Side-chain replacements in a nanobody against sporulation protein YqfC

The target is sporulation protein YqfC from a Syntrophomonadaceae bacterium.

Target sequence: MPRNPGDKIEKLMGDMLDLPKDLVLELPRLIIIGNKELYLQNHKGIIDYSHELIRINLVRGYLEVQGESLQIRTIIPDEITIAGKISGVKFIE

Starting nanobody, numbered sequentially along the chain rather than by an antibody scheme: DVQLVESGGGLVQPGGSLRLSCAASESISSDDIMAWYRQGPGEQRELVAVIQPNDKPIYADSVKGRFTISRDNAKNMVYLLMSNLRPEDTAVYYCNRETREPWGQGTQVTVSS

The two are predicted to dock like this:
């Protein structure tokens, strides 16, 4: 079964950066493909959702995605996929 | 696996209302994230509404102020109250629990001028 690309990158980064693997699994993980698709893992729910702005809770603070024609494609307990024309991404604590 | 069955779709005039229902084959936890999606002809499936465990609903811009998501945990039901319907709301509507596939068959909503 194909896995989320973020799972493979997460494991590799943990090994390469000499971080505790338990800590890496708890952090929000963000993967952006071009300016068109964004994958966010370990989210804590949606705060705001519009075509120009999406805000998503994190363990600390929130993620702000700015753009045009933004849509949430999928939402599952540990992953949200956003598509559209992404113009900005900010972690806000 | 929980099976979800959508119902309540139909043909309505612009400005009309419909209430969609989503019934689960077995118990749904109050901690589940439940959502409605829709797919219009030739379009990708889009998220329409979400009800989160804190009962805060989230809506797509295209339906804010017109659609209301709710749930009845005692009956294992999720609802989508659609009002002031527009031709652009024509689509197959799907209920989904945010844990896994597969999707149900959906319920067709047609808003005809």
């Amino acid at each position: 079964m194909p896995r989320n690309p973020g799972d493979k990158i997460e494991k590799l980064m943990g090994d390469m950066l000499d971080l505790p693997k338990d800590l890496v699994l708890e952090l929000p993980r963000l993967i952006i493909i071009g300016n068109k698709e964004l994958y966010l893992q370990n989210h804590k729910g949606i705060i705001d959702y519009s075509h120009e702005l999406i805000r998503i809770n994190l363990v600390r603070g929130y993620l702000e995605v700015q753009g045009e024609s933004l849509q949430i494609r999928t939402i599952i307990p540990d992953e949200i996929t956003i598509a559209g024309k992404i113009s900005g991404v900010k972690f806000i604590e | 696996d929980v099976q979800l069955v959508e119902s309540g779709g139909g043909l309505v005039q612009p400005g009309g209302s419909l209430r969609l229902s989503c019934a689960a084959s077995e118990s749904i936890s109050s901690d589940d994230i439940m959502a409605w999606y829709r797919q219009g002809p030739g379009e990708q499936r889009e998220l329409v509404a979400v009800i989160q465990p804190n009962d805060k609903p989230i809506y797509a811009d295209s339906v804010k102020g017109r659609f209301t998501i709710s749930r009845d945990n005692a009956k294992n039901m999720v609802y989508l109250l659609m009002s002031n319907l527009r031709p652009e709301d024509t689509a197959v509507y799907y209920c989904n629990r945010e844990t896994r596939e597969p999707w149900g068959q959906g319920t067709q909503v047609t808003v005809s001028s």

All structures here are computed models, and all binding outcomes are predictions rather than measurements.

Trial 1. The paired replacements P57I and I58V, in the binder's CDR2, are predicted to boost affinity for the target. Position 57 has no steady target contact as either proline or isoleucine. Binder I58 rests against target I46, I47 and Y49, and the smaller valine keeps I46 and Y49. Hydrogen bonds appear in the framework, from binder E46 to target Q71, and from the binder L47 backbone to target Y49 and the backbone of target I72. A smaller side chain or the removal of a rigid proline may let the chains settle together, but neither replacement can be credited alone. Both are carried forward.

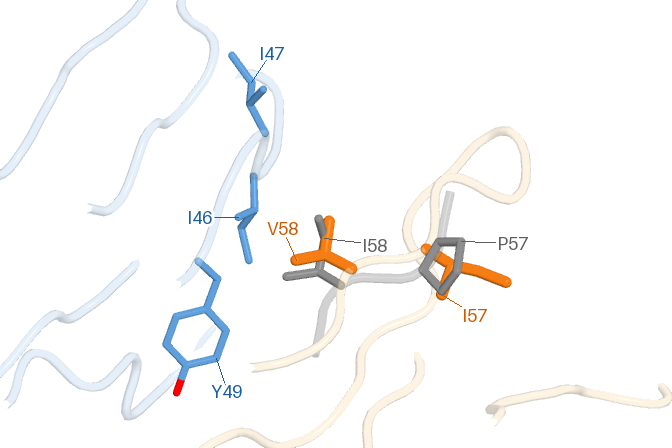
I58V and P57I, with old side chains in gray, new ones in orange, and target I46, I47 and Y49 in blue. The close-ups each come from a single predicted structure, whose polar contacts are dashed; a bond that most other predictions lack is treated as absent in the text.

Trial 2. The V58L variant is predicted to be a weaker binder than the running best. Leucine keeps target I46 and Y49 and also reaches D48. However, binder Q44 comes away from target R73, and the hydrogen bonds from binder E46 to target Q71 and from binder L47 to target Y49 disappear. The longer side chain may gain its local contact by displacing the framework. V58 stays.

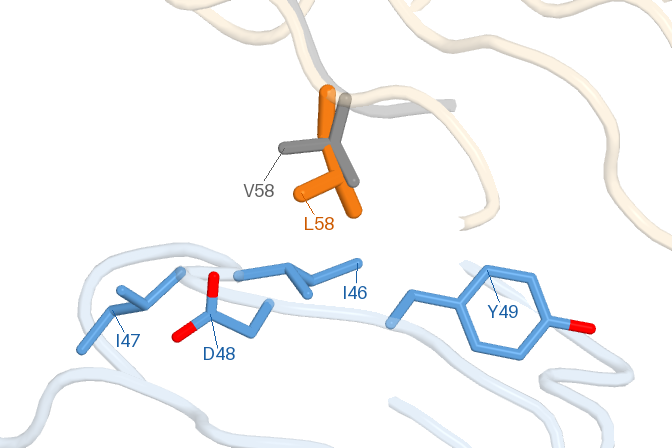
V58L beside target I46, I47, D48 and Y49.

Trial 3. Taken alone, the Q52W variant is expected to bind the target less tightly than the running best. Binder Q52, in CDR2, lies against target G45 and I46 and hydrogen-bonds to the I46 backbone. With tryptophan, the complex cannot be modeled reliably, so the new contacts are unknown. A bulky ring plausibly fits poorly where a slender amide meets the target's main chain.

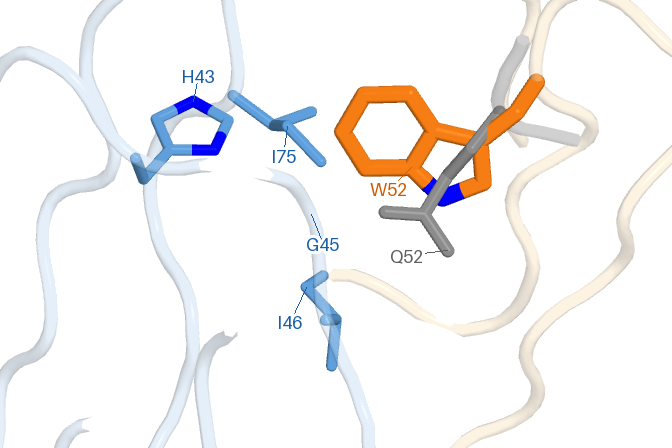
Q52W with target H43, G45, I46 and I75.

Trial 4. Relative to the running best, V58F with T99S seems to strongly disfavor complex formation in the model. Beforehand, binder V58 contacts target I46 and Y49, while T99 in CDR3 sits against target T74 and hydrogen-bonds to the I75 backbone. The variant has no dependable placement on the target. Added bulk at 58 or the lost methyl group at 99 could be responsible, and this trial cannot separate them. Neither is kept.

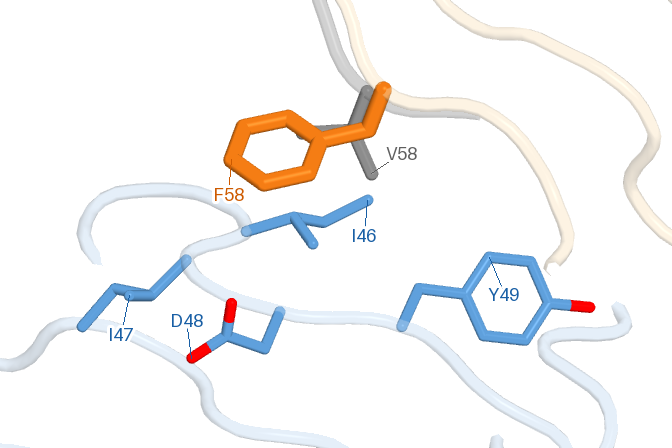
V58F near target I46, I47, D48 and Y49.

Trial 5. Looking at Q52D today. Predicted call: greatly reduces binding. No trustworthy arrangement of the complex emerges. Aspartate is shorter than glutamine, carries a negative charge and lacks the amide's hydrogen-bond donor, so it probably cannot reproduce the bond to the target I46 backbone. Q52 stays.

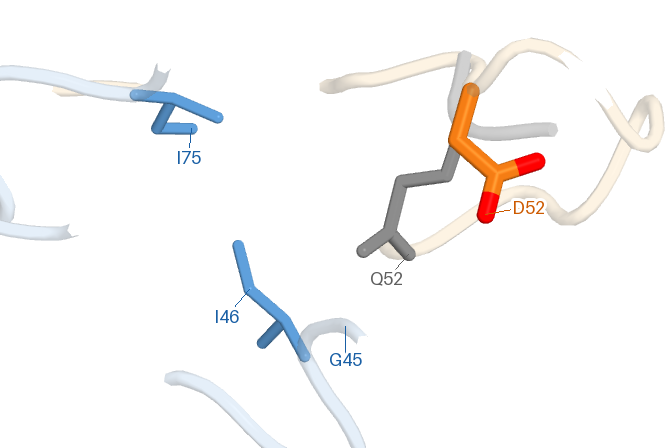
Q52D with target G45, I46 and I75.

Trial 6. Relative to the running best, V58F by itself sharply weakens the predicted association with the target. Where valine sits against target I46 and Y49, phenylalanine leaves the binding geometry uncertain. This replacement is therefore enough to cause a large loss without T99S, probably because the ring needs more room than the site offers.

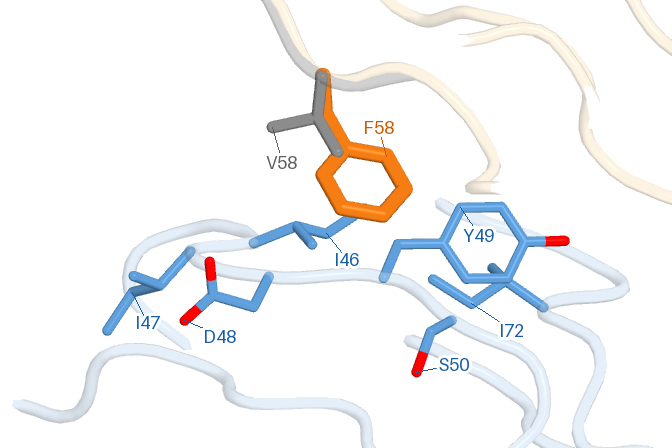
V58F overlaid on the earlier design's pose, with target I46, I47, D48, Y49, S50 and I72.

Trial 7. The Q52Y replacement is predicted to compromise affinity for the target. The model is too uncertain to show what succeeds glutamine's contacts with target G45 and I46. Tyrosine can donate a hydrogen bond, but from the far end of a rigid ring. Together with tryptophan and aspartate, it suggests that glutamine's reach and flexibility matter along with its polarity.

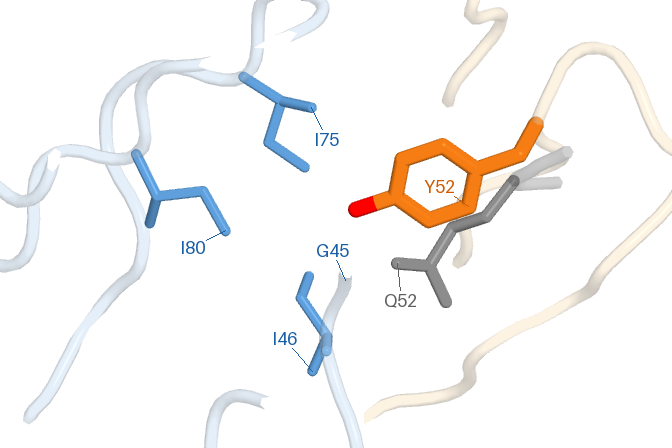
Q52Y among target G45, I46, I75 and I80.

Trial 8. The V58W variant is computed to be a far weaker binder than the running best. It finds no well-defined position on the target. Leucine, phenylalanine and tryptophan are all hydrophobic, yet all fall below valine, the aromatics furthest. The likely limit is space beside target I46 and Y49.

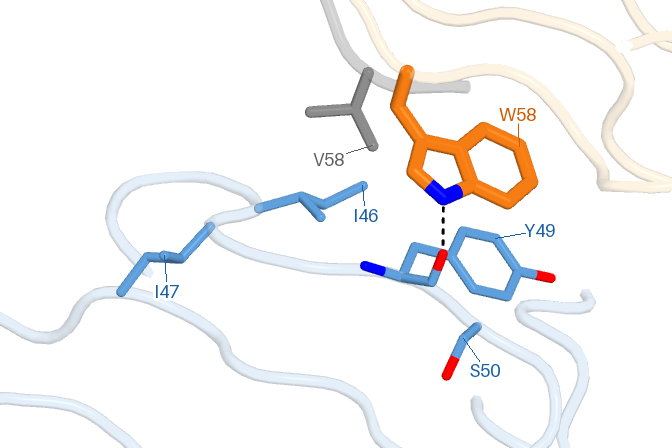
V58W beside target I46, I47, Y49 and S50.

Trial 9. On its own, the V50A variant is expected to bind less tightly than the running best. Binder V50, in CDR2, only grazes target I46 and I75, and alanine makes no lasting target contact. Binder I33 also loses its packing against target I76 and P77. Valine may fill space that supports neighboring contacts, despite its own light touch. V50 stays.

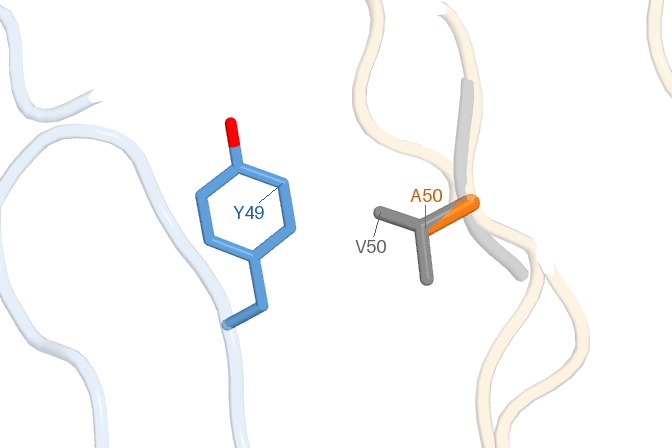
V50A near target Y49, with the old binder overlaid on the new pose.

Trial 10. Relative to the running best, Y59H with E98Y seems to leave modeled complex formation about the same. At 59 in CDR2, histidine brushes target Y49 just as tyrosine does. At 98 in CDR3, tyrosine adds target I76 to glutamate's contact with P77. Meanwhile, binder I33 loses those same target residues, and binder E46 loses its hydrogen bond to target Q71. Gains and losses may cancel, and neither replacement is carried forward.

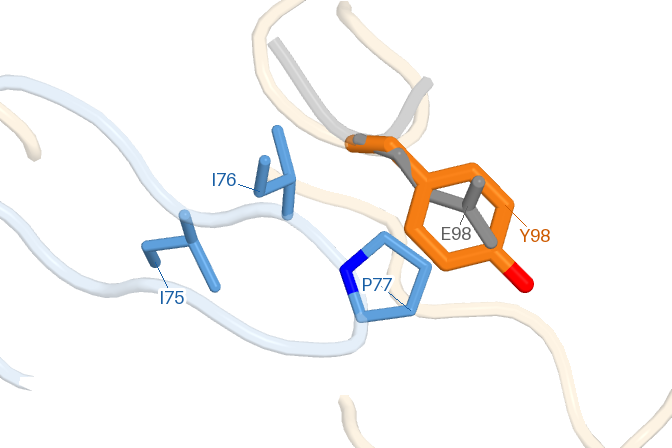
E98Y with target I75, I76 and P77.

Trial 11. Looking at I33Q, in CDR1. Predicted call: essentially no change in binding. Isoleucine lies across target I75, I76 and P77, whereas glutamine only skims I75, and binder T99 stops packing against target T74. The contacts do not explain why this loss is tolerated. The running best retains I33.

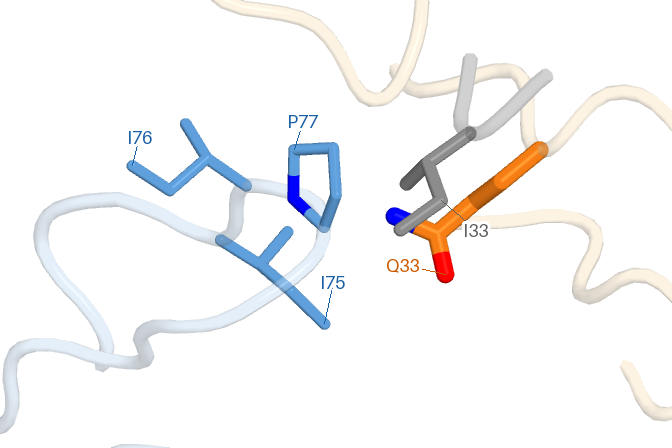
I33Q beside target I75, I76 and P77.

Trial 12. Relative to the running best, E98D strengthens the predicted association with the target. Glutamate rests on target P77, while aspartate only lightly meets I76, and binder V58 loses its packing with target Y49. The contacts alone do not account for the gain. One possibility is that the same charge on a shorter, less flexible side chain is easier to accommodate beside this nonpolar patch. E98D is carried forward.

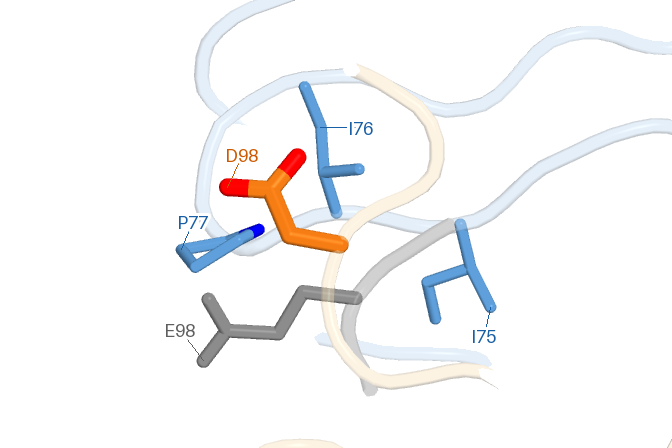
E98D near target I75, I76 and P77.

Trial 13. The Y59K replacement compromises predicted affinity for the target. Both side chains make only glancing contact with target Y49, but the interface shifts elsewhere. Binder V58 regains target Y49, and binder T99 gains a hydrogen bond to the target I75 backbone. Binder Y37 loses its own bond to that backbone and its packing with target T74, while binder I33 loses target P77. Y59 may thus act indirectly, by supporting the shape of the binding face.

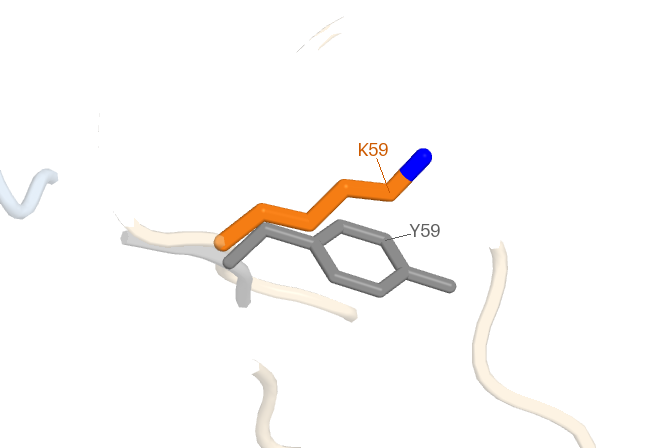
Y59K, with no target residue close enough to draw.

Trial 14. The variant with Y59E and D98S is predicted to be a weaker binder than the running best. Binder position 59 still skims target Y49, and position 98 still skims target I76, but binder I33 slips off target P77. The pair removes an aromatic ring and relocates a negative charge, and the cost cannot be assigned to either replacement. Y59 and D98 stay.

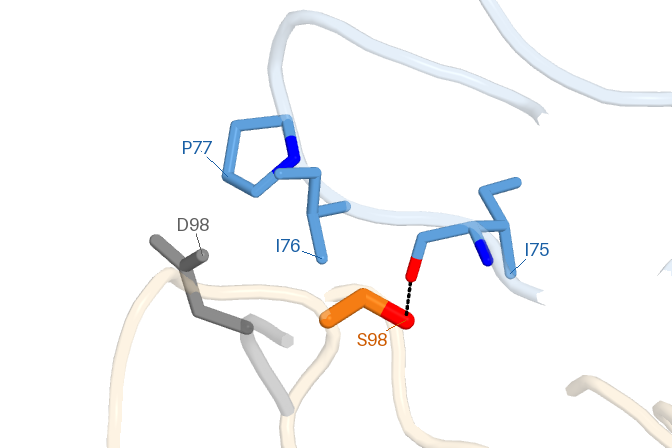
D98S with target I75, I76 and P77, the old binder overlaid on the new pose.

Trial 15. Taken alone, the T99G variant is expected to bind the target more tightly than the running best. Threonine's packing against target T74 gives way to faint glycine contacts with I75 and I76. Binder D98 now settles on target P77, while binder R100 leaves target I76. Glycine has no side chain and allows more backbone conformations, which may help CDR3 adjust to this end of the target strand. T99G is carried forward.

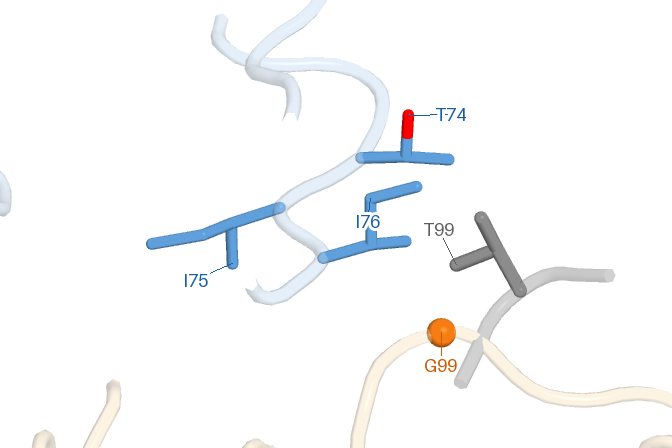
T99G beside target T74, I75 and I76.

Trial 16. Relative to the running best, I33L with Y59E seems to disfavor complex formation in the model. Leucine holds target I75 but gives up I76 and P77. Glutamate keeps the marginal contact with target Y49, and binder K56 gains a hydrogen bond to the target I46 backbone. Reduced packing at 33 or the exchange of a ring for a charge at 59 could outweigh that bond. Neither replacement is kept.

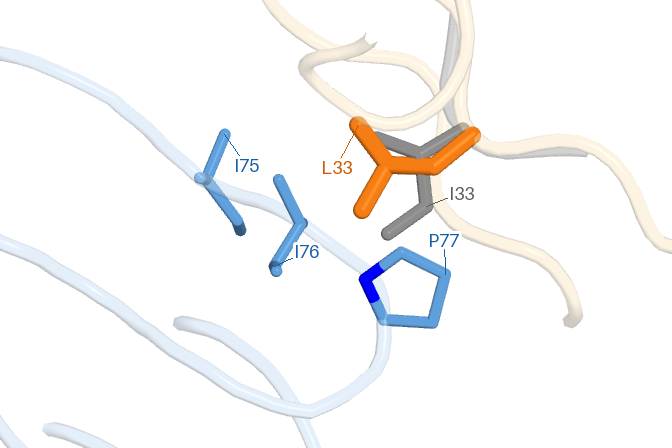
I33L with target I75, I76 and P77.

Trial 17. Looking at Y59V today. Predicted call: reduces binding. Valine brushes target Y49 as tyrosine does, so the contacts offer no explanation. A small hydrophobic side chain apparently cannot take over the ring's role, which may lie within the binder itself.

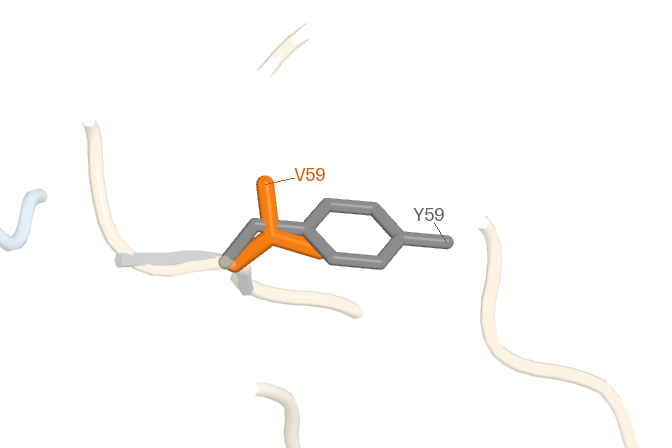
Y59V, with no target residue near enough to show.

Trial 18. Relative to the running best, I33E with K56V greatly weakens the predicted association. In the running best, binder I33 covers target I75, I76 and P77, and K56 in CDR2 grazes target I46. The variant cannot be placed with confidence. Since neutral glutamine is tolerated at 33 in an earlier design, a charge against this nonpolar patch is a plausible cause, but losing the lysine may matter too. Both are set aside.

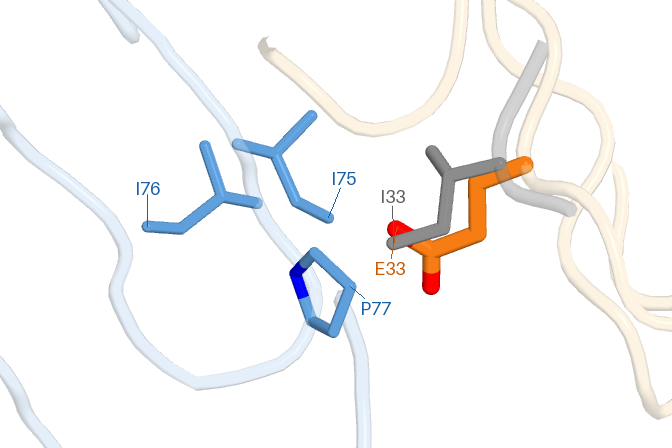
I33E overlaid on the earlier design's pose, with target I75, I76 and P77.

Trial 19. The Y59D replacement is predicted to severely compromise affinity for the target. The faint contact with target Y49 persists and does not explain so large a loss. Aspartate is short, charged and generally unfavorable in β-strands, so it may disturb the binder's structure next to V58. Y59 stays.

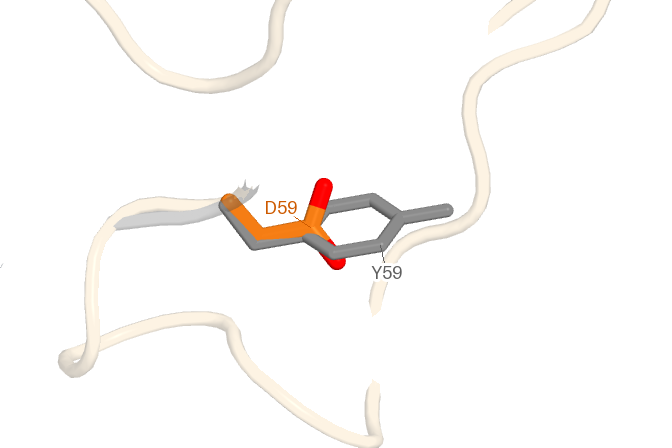
Y59D, with no target residue within drawing range.

The best design overall carries P57I, I58V, E98D and T99G. It is predicted to bind far better than the starting nanobody, and its interface is modeled with confidence.

Final sequence: DVQLVESGGGLVQPGGSLRLSCAASESISSDDIMAWYRQGPGEQRELVAVIQPNDKIVYADSVKGRFTISRDNAKNMVYLLMSNLRPEDTAVYYCNRDGREPWGQGTQVTVSS

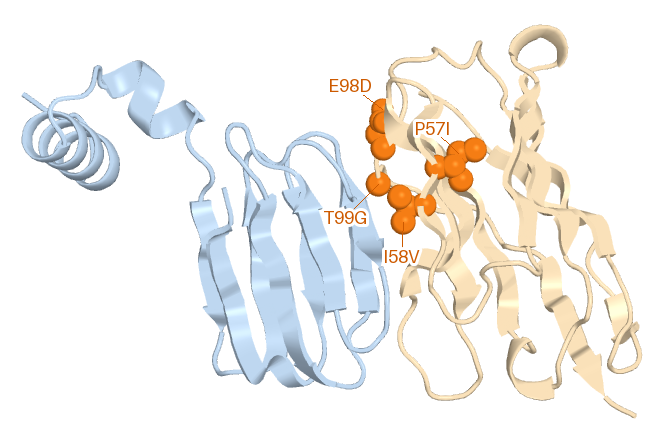
The whole final complex, with the target in pale blue, the binder in pale orange and side chains that differ from the start as orange spheres.

The predictions favor a binder that covers target G45 to S50 and Q71 to P77 with a mix of nonpolar packing and hydrogen bonds to the backbone. The framework carries much of this interface, although its residues are not varied here. Binder L47 lies against target Y49, I72 and I75, and its backbone bonds to Y49 and I72. Binder Y37 contacts target R73 and T74 and bonds to the I75 backbone. Binder Q44 and E46 meet target R73 and Q71, respectively, while binder A60 and D61 engage the stretch at target Y49 and S50. D61 also sits near the like-charged target E52, a possible liability.

In the binder's CDRs, the predictions favor compact valines at 50 and 58, glutamine at 52 to reach the target I46 backbone, and tyrosine at 59 despite its slight contact. Isoleucine at 57 is supported only together with V58. Isoleucine at 33 covers target I75 to P77, though glutamine does about as well. CDR3 fares best with short aspartate at 98 and glycine at 99.

The predictions argue against enlarging binder position 58, especially with a ring, shrinking 50 to alanine, or putting tryptophan, tyrosine or aspartate at 52. They also disfavor valine or a charged residue at 59, and I33E combined with K56V. On this target, they favor side chains that fit the available space over larger ones that reach for extra contacts.